The starting design is an antibody Fv modelled against elongation factor 1-beta from candidate division MSBL1. It lies across the target's strands and reaches both ends of the target chain, mostly through its heavy-chain loops.

Target sequence: MSEVAVTLQIMPDGTEIDLDKLEEKVKKAIEVESLKREPVAFGLESLRVITVIPDASGGTDKIEEKILAIDGVQNVKVTDVRRLL

Starting design: VH: QVQLVQSGAEVKKPGASVKVSCKASGYTFTSKLIHWVRQAPGQGLEWMGTISPSYGTTNYAQKFQGRVSMTRDTSTSTVYMELSSLRYEDTAVYYCARAEIIYSPVLGRPVGITLDYWGQGTLVTVSS VL: QSVLTQPASVSGSPGQSITISCTGTSSYDIGDNVVSWYQQHPGKAPKLMIYEDSKRPSGVSSRFSGSKSGNTASLTISGLQAEDEADYYCFSESISKHLVFGGGTKLTVL

The two are predicted to dock like this:
């Protein structure tokens, strides 16, 4: 059974959101292979997260739900889904 | 600092099984895949398979399908590789290694993996 | 035999530069993949020297450089030193099924 690398873009509610704390909440909600801040516009940064899940897990919906439930998250977008092996 | 520490050398007879352990420390155990690679005396590196420590899911090289079993214990941060029906040609050093996913900002996606940290190796000798 | 072809051996004198090649096949083209390079001294575990074709991990000397052009990756070691004598393996992810090491190259420093 193959693993899948899912890449997420997580948008905070606004520039006032403490990204250090948001990163901690994301790490508690899902398994994080890697996380990096990326500029998106006008001083706003998004979080790029890679998480590795089993191919048979039925897609990304549960991950998206967990991330959207975090206080301070405006949106989450799945930007890539890629079989690792 | 990241460290992978393997169990000690083993001597086995043909037809037996061997189980090698690999204990990880210095990082979040469940966040990275662990791969197993072996090396017969005087030979090159041979990939055997991988395990997800978070999910316990595995992917084995075709050559070892049916003879290899990889498991993990998250409470001890340890992965195991068991090779059964041992033959003389299974004499080798067995390594565990941690995988890192390579992301390309230009392409906006993962593009591969590397094996960034390795265990010290476990010699398994198959001898009658 | 590996689908990644490396020369069995290369040699050089202290202070010189050498290059080790790693070439895929028509059915396993590494141009679309990233390549890593590993150094292995006798009796030791492999050590990552180059990843993502040309990047060095922290702590790896700038004497080691990597490149890739078409279906061939290259590891170049400049300013050869006695401690560079080792086996070198390229490594690439198989798009279809497997992770693959090259057959290895023994570097001798004369």
């Amino acid at each position: 059974m193959s693993e899948v690398a899912v890449t997420l873009q997580i948008m905070p509610d606004g520039t006032e959101i403490d990204l250090d704390k948001l990163e901690e909440k994301v790490k508690k909600a899902i398994e994080v292979e890697s996380l990096k801040r990326e500029p998106v516009a006008f001083g706003l940064e998004s979080l790029r997260v890679i998480t590795v899940i089993p191919d048979a897990s039925g897609g990304t919906d549960k991950i998206e739900e967990k991330i959207l439930a975090i206080d301070g998250v405006q949106n989450v977008k799945v930007t890539d889904v890629r079989r690792l092996l | 600092q990241v460290q992978l520490v393997q169990s000690g050398a083993e001597v086995k007879k043909p037809g037996a099984s061997v189980k090698v352990s690999c204990k990880a420390s210095g990082y979040t155990f469940t966040s990275k895949l662990i791969h197993w690679v072996r090396q017969a005396p005087g030979q090159g590196l041979e990939w055997m398979g991988t395990i997800s420590p978070s999910y316990g899911t595995t992917n084995y090289a075709q050559k070892f399908q049916g003879r290899v079993s990889m498991t993990r214990d998250t409470s001890t941060s340890t992965v195991y590789m068991e090779l059964s029906s041992l033959r003389y040609e299974d004499t080798a050093v067995y390594y565990c290694a941690r995988a890192e996913i390579i992301y390309s900002p230009v392409l906006g996606r993962p593009v591969g993996i590397t094996l960034d940290y390795w265990g010290q190796g476990t010699l398994v000798t198959v001898s009658s | 035999q590996s689908v990644l072809t490396q020369p069995a051996s290369v040699s050089g004198s202290p202070g010189q530069s050498i290059t080790i090649s790693c070439t895929g096949t028509s059915s396993y083209d590494i141009g679309d993949n990233v390549v890593s390079w590993y150094q292995q001294h006798p009796g030791k575990a492999p050590k990552l020297m180059i990843y993502e074709d040309s990047k060095r991990p922290s702590g790896v000397s700038s004497r080691f450089s990597g490149s890739k052009s078409g279906n061939t990756a290259s590891l170049t070691i400049s300013g050869l030193q006695a401690e560079d004598e080792a086996d070198y393996y390229c490594f690439s992810e198989s798009i279809s099924k497997h992770l693959v090491f090259g057959g290895g190259t023994k570097l001798t420093v004369l």

All structures and binding outcomes here are computed, not measured. Binder residues are marked HC (heavy chain) or LC (light chain) and numbered sequentially along each chain. Unmarked residues belong to the target.

CDR-H1 faces the acidic pair Glu31 and Glu33, while CDR-H2 meets Met1, Glu3, Ile53 and Pro54. CDR-H3 stretches from Glu33 over Ile50 to Asp80 and Arg82, and the terminal Leu85 sits between CDR-H2 and CDR-L3. Each step edits the best design so far, called the parent sequence.

Step 1 changes HC serine 52 to leucine and HC proline 110 to glutamine. The serine rests against Glu3, while the proline touches Asp80 and hydrogen-bonds through its backbone to Arg82. The prediction is a large loss of binding. No reliable pose emerges. Losing proline's rigid ring may loosen CDR-H3, but the two edits cannot be separated here.

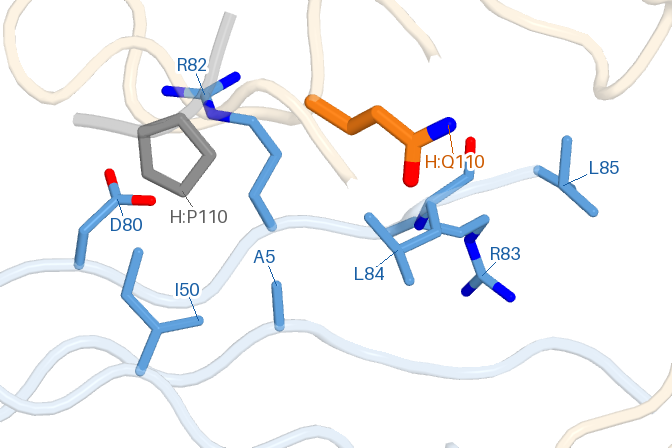
HC proline 110 to glutamine is overlaid on the parent pose near Asp80 and Arg82, with the old side chain gray, the new one orange and target residues blue. Here and below, any dashes link polar atoms that lie close in one sampled model; some don't hold up in repeat predictions, and the text doesn't count them.

Step 2 changes HC threonine 57 to histidine and HC asparagine 59 to glutamate. The threonine hydrogen-bonds to Glu3 and touches Pro54, and the asparagine lies against Leu85. The binder is predicted to hold on far more loosely than the parent sequence. Its placement is uncertain, though replacing Glu3's partner while adding negative charge nearby is a plausible cost.

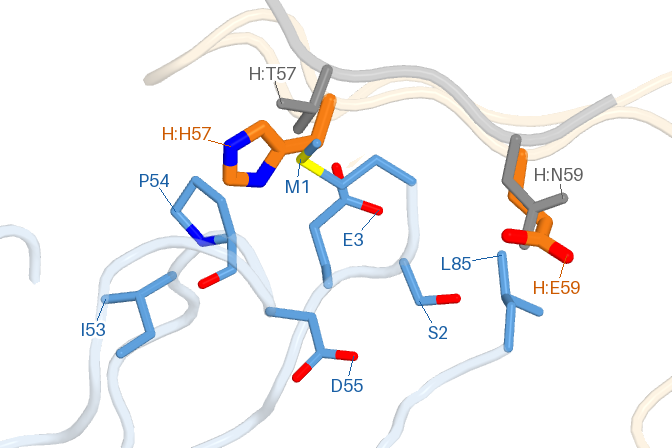
HC threonine 57 to histidine and HC asparagine 59 to glutamate are overlaid on the parent pose near Glu3, Pro54 and Leu85.

Step 3 changes HC tyrosine 103 to histidine, replacing a ring that lies on Arg48 and Ile50. Computed binding comes out much weaker, with no dependable pose. The smaller, more polar ring probably covers Ile50 and the arginine's hydrocarbon stem less well.

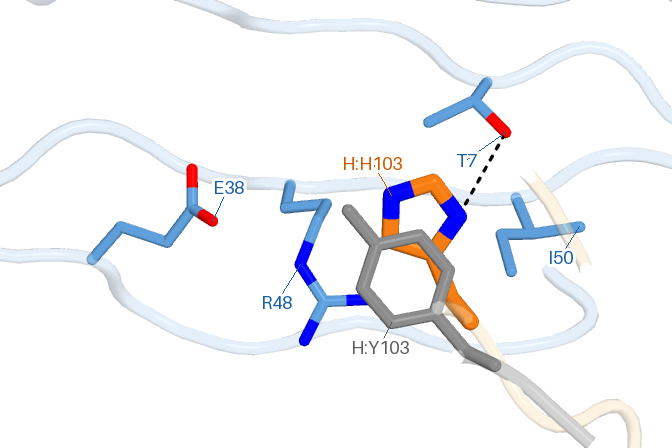
HC tyrosine 103 to histidine is shown beside Arg48 and Ile50.

Step 4 changes LC glutamate 93 to serine and LC leucine 99 to valine. The glutamate grazes Leu84, and the leucine rests on Leu85. Predicted binding is on par with the parent sequence, which is retained. LC Ser93 makes no steady contact and LC Val99 only just reaches Leu85. HC Asn59 trades packing against Leu85 for a hydrogen bond to its backbone, and HC Pro110 loses its bond to Arg82. These light-chain positions appear tolerant of smaller side chains.

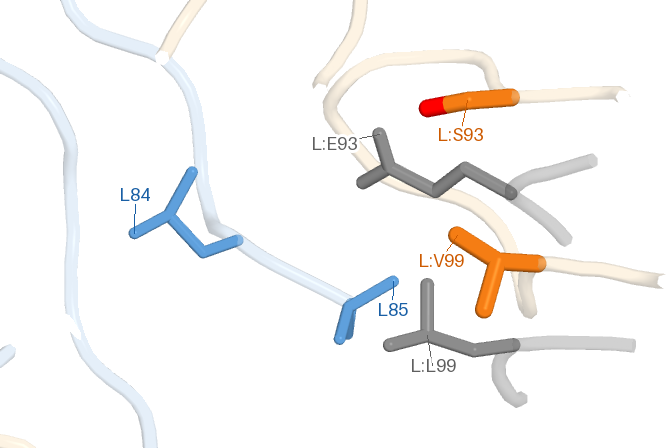
LC glutamate 93 to serine and LC leucine 99 to valine are shown with Leu84 and Leu85.

Step 5 changes HC threonine 30 to asparagine and HC serine 52 to isoleucine. The threonine hydrogen-bonds to Glu31, and the serine touches Glu3. The pair is predicted to weaken the interaction greatly. The binder cannot be placed with confidence, so a disturbed Glu31 bond and crowding by the branched isoleucine both remain conjectures.

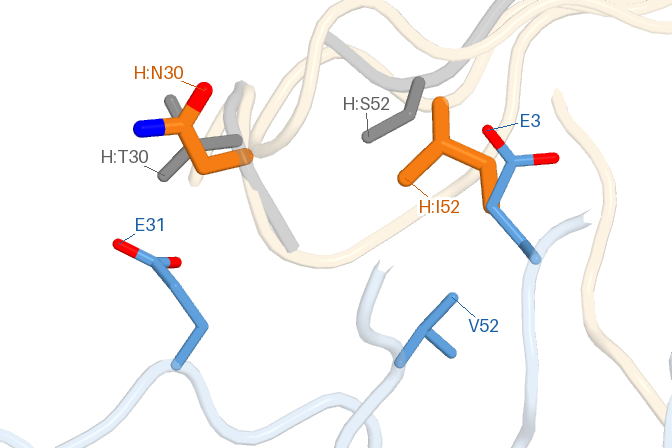
HC threonine 30 to asparagine and HC serine 52 to isoleucine are overlaid on the parent pose near Glu3, Glu31 and Val52.

Step 6 changes HC asparagine 59 to leucine at its contact with Leu85. This variant's modelled binding is much weaker than that of the parent sequence, and its pose is unresolved. Although leucine seems a natural neighbor for Leu85, the site may need an amide that can hydrogen-bond to the nearby ends of the target chain.

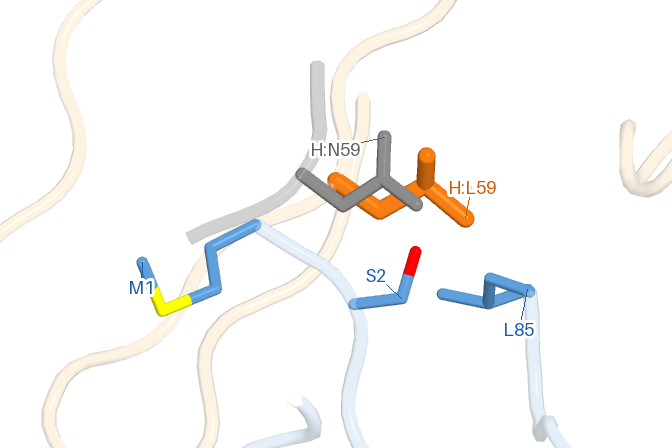
HC asparagine 59 to leucine is overlaid on the parent pose near Met1, Ser2 and Leu85.

Step 7 changes HC glutamate 100 to arginine, reversing a negative charge that sits close to the likewise negative Glu33. The prediction is a large loss. There is no trustworthy pose to explain it, but removing the apparent repulsion is evidently not enough in this sequence.

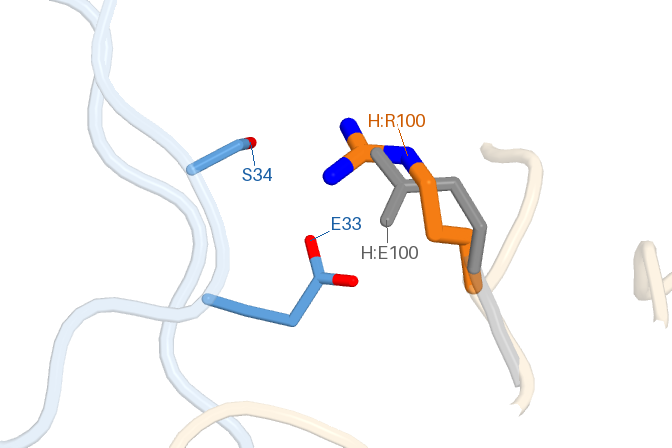
HC glutamate 100 to arginine is overlaid on the parent pose near Glu33 and Ser34.

Step 8 combines HC serine 52 to leucine, at the Glu3 contact, with HC glutamate 100 to arginine, near Glu33. The binder is predicted to hold on more tightly, and it becomes the parent sequence. HC Leu52 reaches Val52 as well as Glu3, while HC Arg100 only brushes Glu33. HC Asn59 gains a hydrogen bond to the Met1 backbone, and HC Pro110 loses its bond to Arg82.

Only the leucine distinguishes this variant from step 7, so it helps when the arginine is present, perhaps through its hydrophobic contact with Val52. Whether it would help alone is untested.

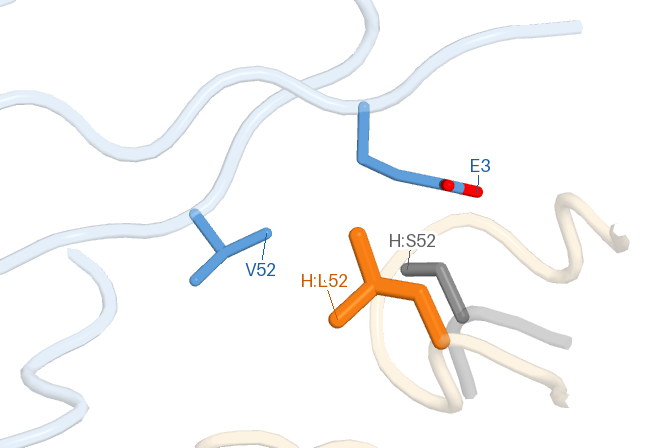
HC serine 52 to leucine is shown with Glu3 and Val52.

Step 9 changes HC tyrosine 103 to leucine, over Arg48 and Ile50. Computed binding comes out much weaker than for the parent sequence. The leucine keeps both partners and adds Lys36, so the contacts alone do not explain the loss. Together with step 3, this suggests that neither a ring nor hydrophobicity is enough to replace tyrosine.

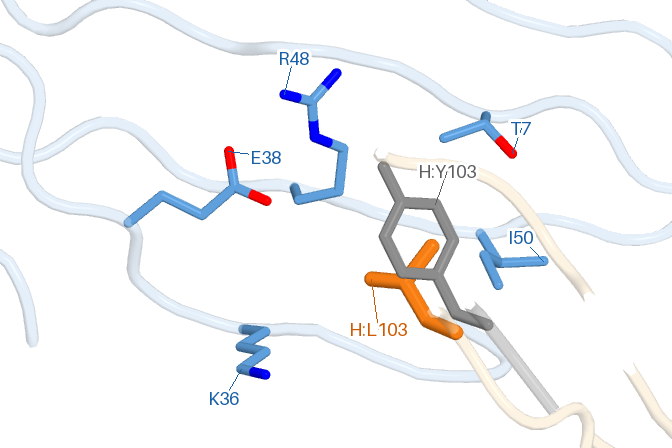
HC tyrosine 103 to leucine is shown with Lys36, Arg48 and Ile50.

Step 10 changes HC leucine 52 to arginine and HC arginine 100 to threonine. The leucine lies against Glu3 and Val52, and the arginine skims Glu33. The binder is expected to be far looser, and it finds no convincing pose. A long, charged side chain may fit poorly beside Val52 despite the nearby acid, although either edit could be responsible.

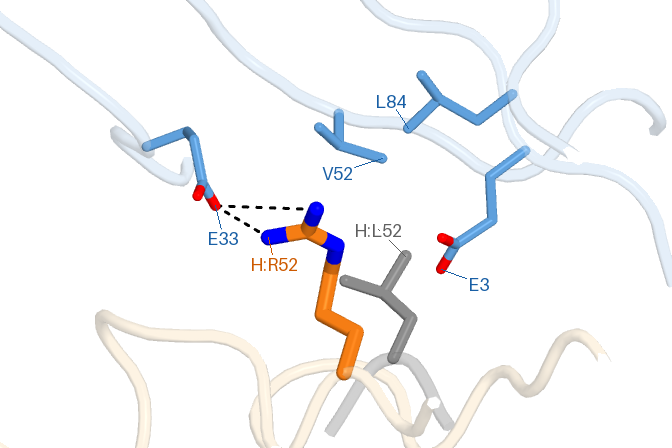
HC leucine 52 to arginine is shown among Glu3, Glu33, Val52 and Leu84.

Step 11 changes HC serine 31 to asparagine and HC alanine 99 to asparagine. The serine lightly touches Glu31, Val32 and Glu33, and the alanine just reaches Glu33. The pair is predicted to strengthen the interaction, and both edits are carried forward. HC Asn31 settles against Val32 and hydrogen-bonds to its backbone, whereas HC Asn99 stays marginal. HC Pro110 regains its bond to Arg82, and Leu85 gains packing from HC Thr50 and LC Lys97 while losing that of HC Asn59. The longer reach of HC Asn31 is a plausible cause, but it is not isolated.

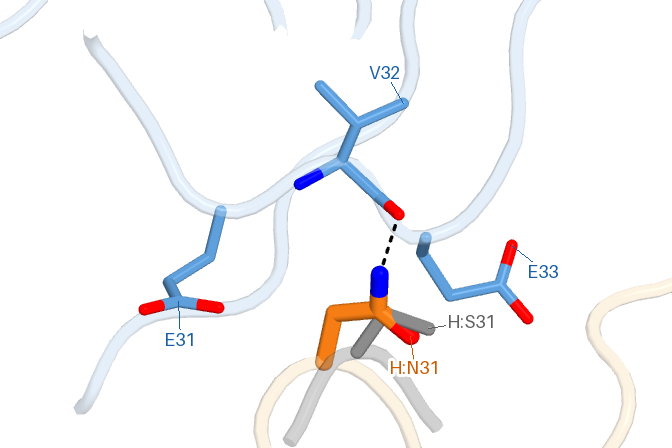
HC serine 31 to asparagine is shown with Glu31, Val32 and Glu33.

Step 12 changes HC lysine 32 to tyrosine and LC glutamate 93 to aspartate. The lysine forms a salt bridge with Glu33 and hydrogen-bonds to its backbone, while the glutamate grazes Leu84 and Leu85. This variant's modelled binding is much weaker, with no settled pose. Losing the lysine is the likelier cause, since tyrosine cannot form the salt bridge and the light-chain position tolerates a change in step 4.

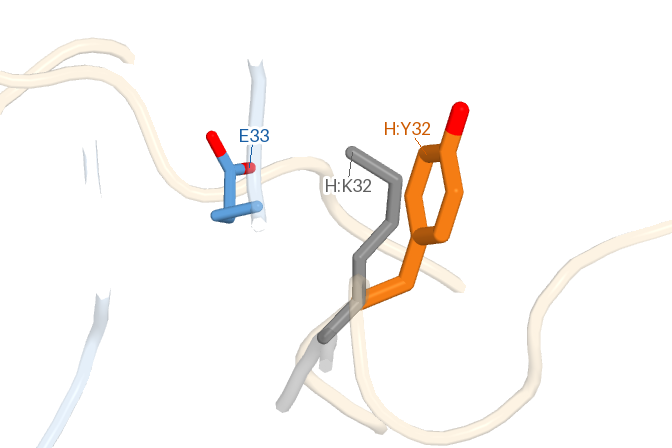
HC lysine 32 to tyrosine is overlaid on the parent pose beside Glu33.

Step 13 changes HC serine 54 to arginine and HC isoleucine 101 to valine. The serine touches Glu31. The isoleucine nestles among Glu33, Ile50 and Leu84, with its backbone hydrogen-bonded to Glu33. The prediction is a large loss. HC Arg54 gains a salt bridge to Glu31, HC Val101 keeps the same partners and HC Asn59 returns to Leu85, but HC Thr57 loses its bond to Glu3. That loss, or thinner packing by valine, may outweigh the new charge pair.

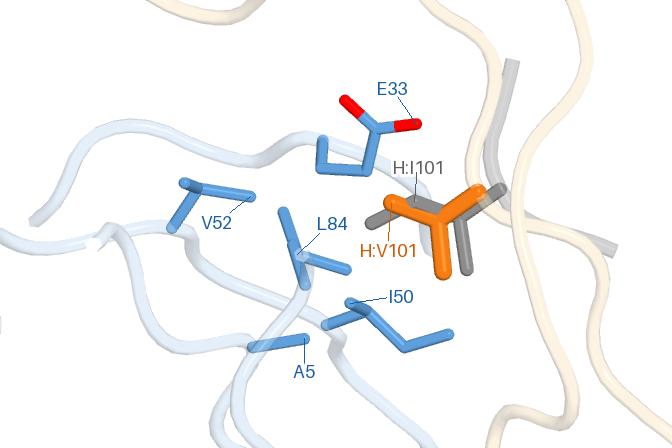
HC isoleucine 101 to valine is shown among Glu33, Ile50 and Leu84.

Step 14 changes HC tyrosine 55 to phenylalanine, removing the hydroxyl from a ring that rests on Ile53 and Pro54. The binder is predicted to hold on more tightly, and the edit joins the parent sequence. The ring keeps both partners. HC Asn31 now lies against Val52 and hydrogen-bonds to the backbones of Glu33 and Val52 instead of Val32, while HC Leu52 loses a contact with Ile53. The less polar ring probably suits this hydrophobic patch and may let CDR-H1 seat better.

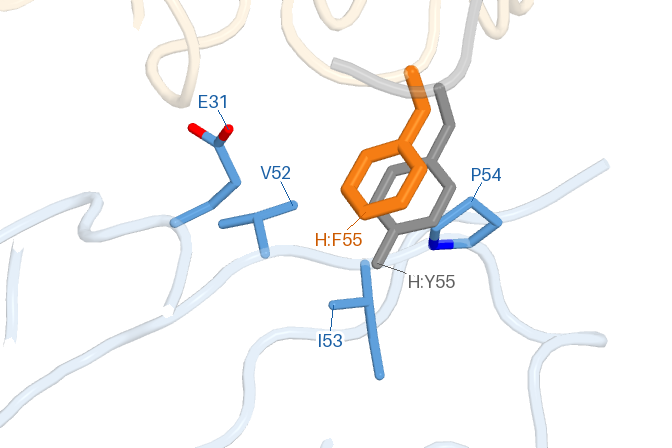
HC tyrosine 55 to phenylalanine is shown with Val52, Ile53 and Pro54.

Step 15 changes HC asparagine 31 to glycine and HC tyrosine 103 to tryptophan. The asparagine touches Glu31, Val32, Glu33 and Val52, bonding to the target backbone, and the tyrosine covers Arg48 and Ile50. Computed binding comes out much weaker. HC Gly31 scarcely reaches its neighbors, whereas HC Trp103 keeps both partners and HC Leu52 regains Ile53. The missing hydrogen bonds are a likely cause, although tryptophan's bulk may contribute.

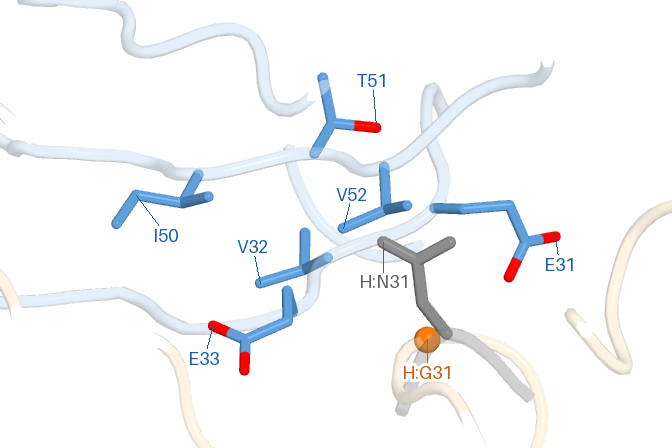
HC asparagine 31 to glycine is shown with Glu31, Val32, Glu33 and Val52.

Step 16 changes HC threonine 50 to valine and HC arginine 100 to serine. The threonine rests on Leu85, and the arginine brushes Glu33. The binder is expected to be far looser than the parent sequence. Both new residues keep those contacts, yet HC Asn31 loses its packing against Glu33 and its bonds to the Glu33 and Val52 backbones. The effect appears indirect, perhaps through a shift in the loops.

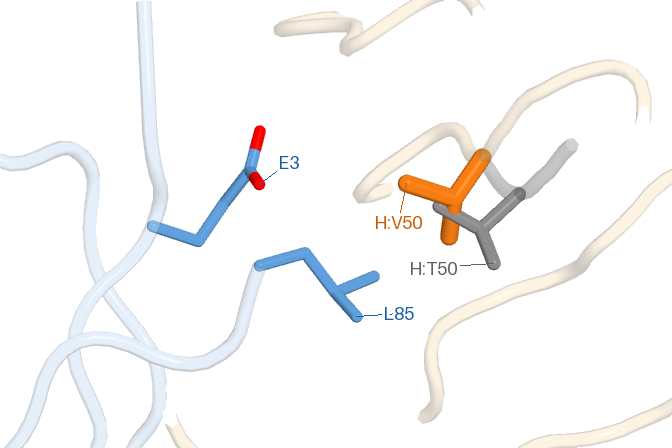
HC threonine 50 to valine is shown with Glu3 and Leu85.

Step 17 changes HC threonine 50 to glutamate and HC isoleucine 101 to lysine. The threonine touches Leu85, and the isoleucine touches Glu33, Ile50 and Leu84. The pair is predicted to weaken the interaction greatly, and no credible pose results. Both edits put charge against hydrophobic side chains, where shedding water is probably costly.

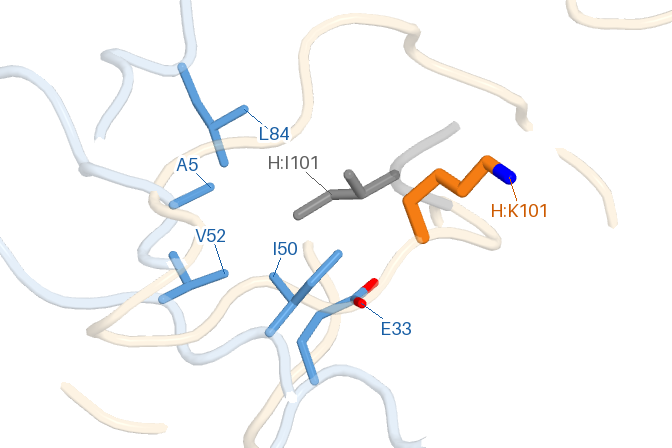
HC isoleucine 101 to lysine is overlaid on the parent pose near Glu33, Ile50 and Leu84.

The best design is that of step 14, with a confidently modelled interface and far better predicted binding than the start. It carries HC serine 31 to asparagine, HC serine 52 to leucine, HC tyrosine 55 to phenylalanine, HC alanine 99 to asparagine and HC glutamate 100 to arginine.

Final design: VH: QVQLVQSGAEVKKPGASVKVSCKASGYTFTNKLIHWVRQAPGQGLEWMGTILPSFGTTNYAQKFQGRVSMTRDTSTSTVYMELSSLRYEDTAVYYCARNRIIYSPVLGRPVGITLDYWGQGTLVTVSS VL: QSVLTQPASVSGSPGQSITISCTGTSSYDIGDNVVSWYQQHPGKAPKLMIYEDSKRPSGVSSRFSGSKSGNTASLTISGLQAEDEADYYCFSESISKHLVFGGGTKLTVL

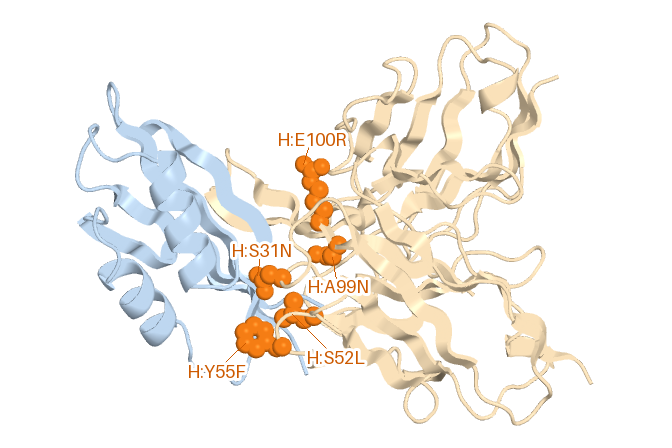
The final complex is shown with the target pale blue, the binder pale orange and the side chains that differ from the start as orange spheres.

Against this target, the predictions favor an interface carried by the heavy chain, with polar partners for the acids and exposed backbone. HC Thr30 bonds to Glu31, the HC Asn31 amide reaches the target backbone, the positive HC Lys32 pairs with Glu33, and the neutral HC Thr57 and HC Asn59 meet Met1 and Glu3. They also favor closely fitted hydrophobic or aromatic side chains: HC Leu52 on Val52, HC Phe55 on Ile53 and Pro54, HC Ile101 between Ile50 and Leu84, and HC Tyr103 over Arg48 and Ile50. HC Thr50, HC Asn99, HC Arg100 and HC Pro110 are best kept, though that advice rests on paired edits.

The predictions disfavor smaller replacements for HC Tyr103, leucine in place of HC Asn59 and, with less certainty, new charges at hydrophobic contacts or removal of the CDR-H1 hydrogen bonds. They also caution against relying on charge matching alone, since an arginine placed near a target glutamate can accompany a gain or a loss, depending on the rest of the sequence.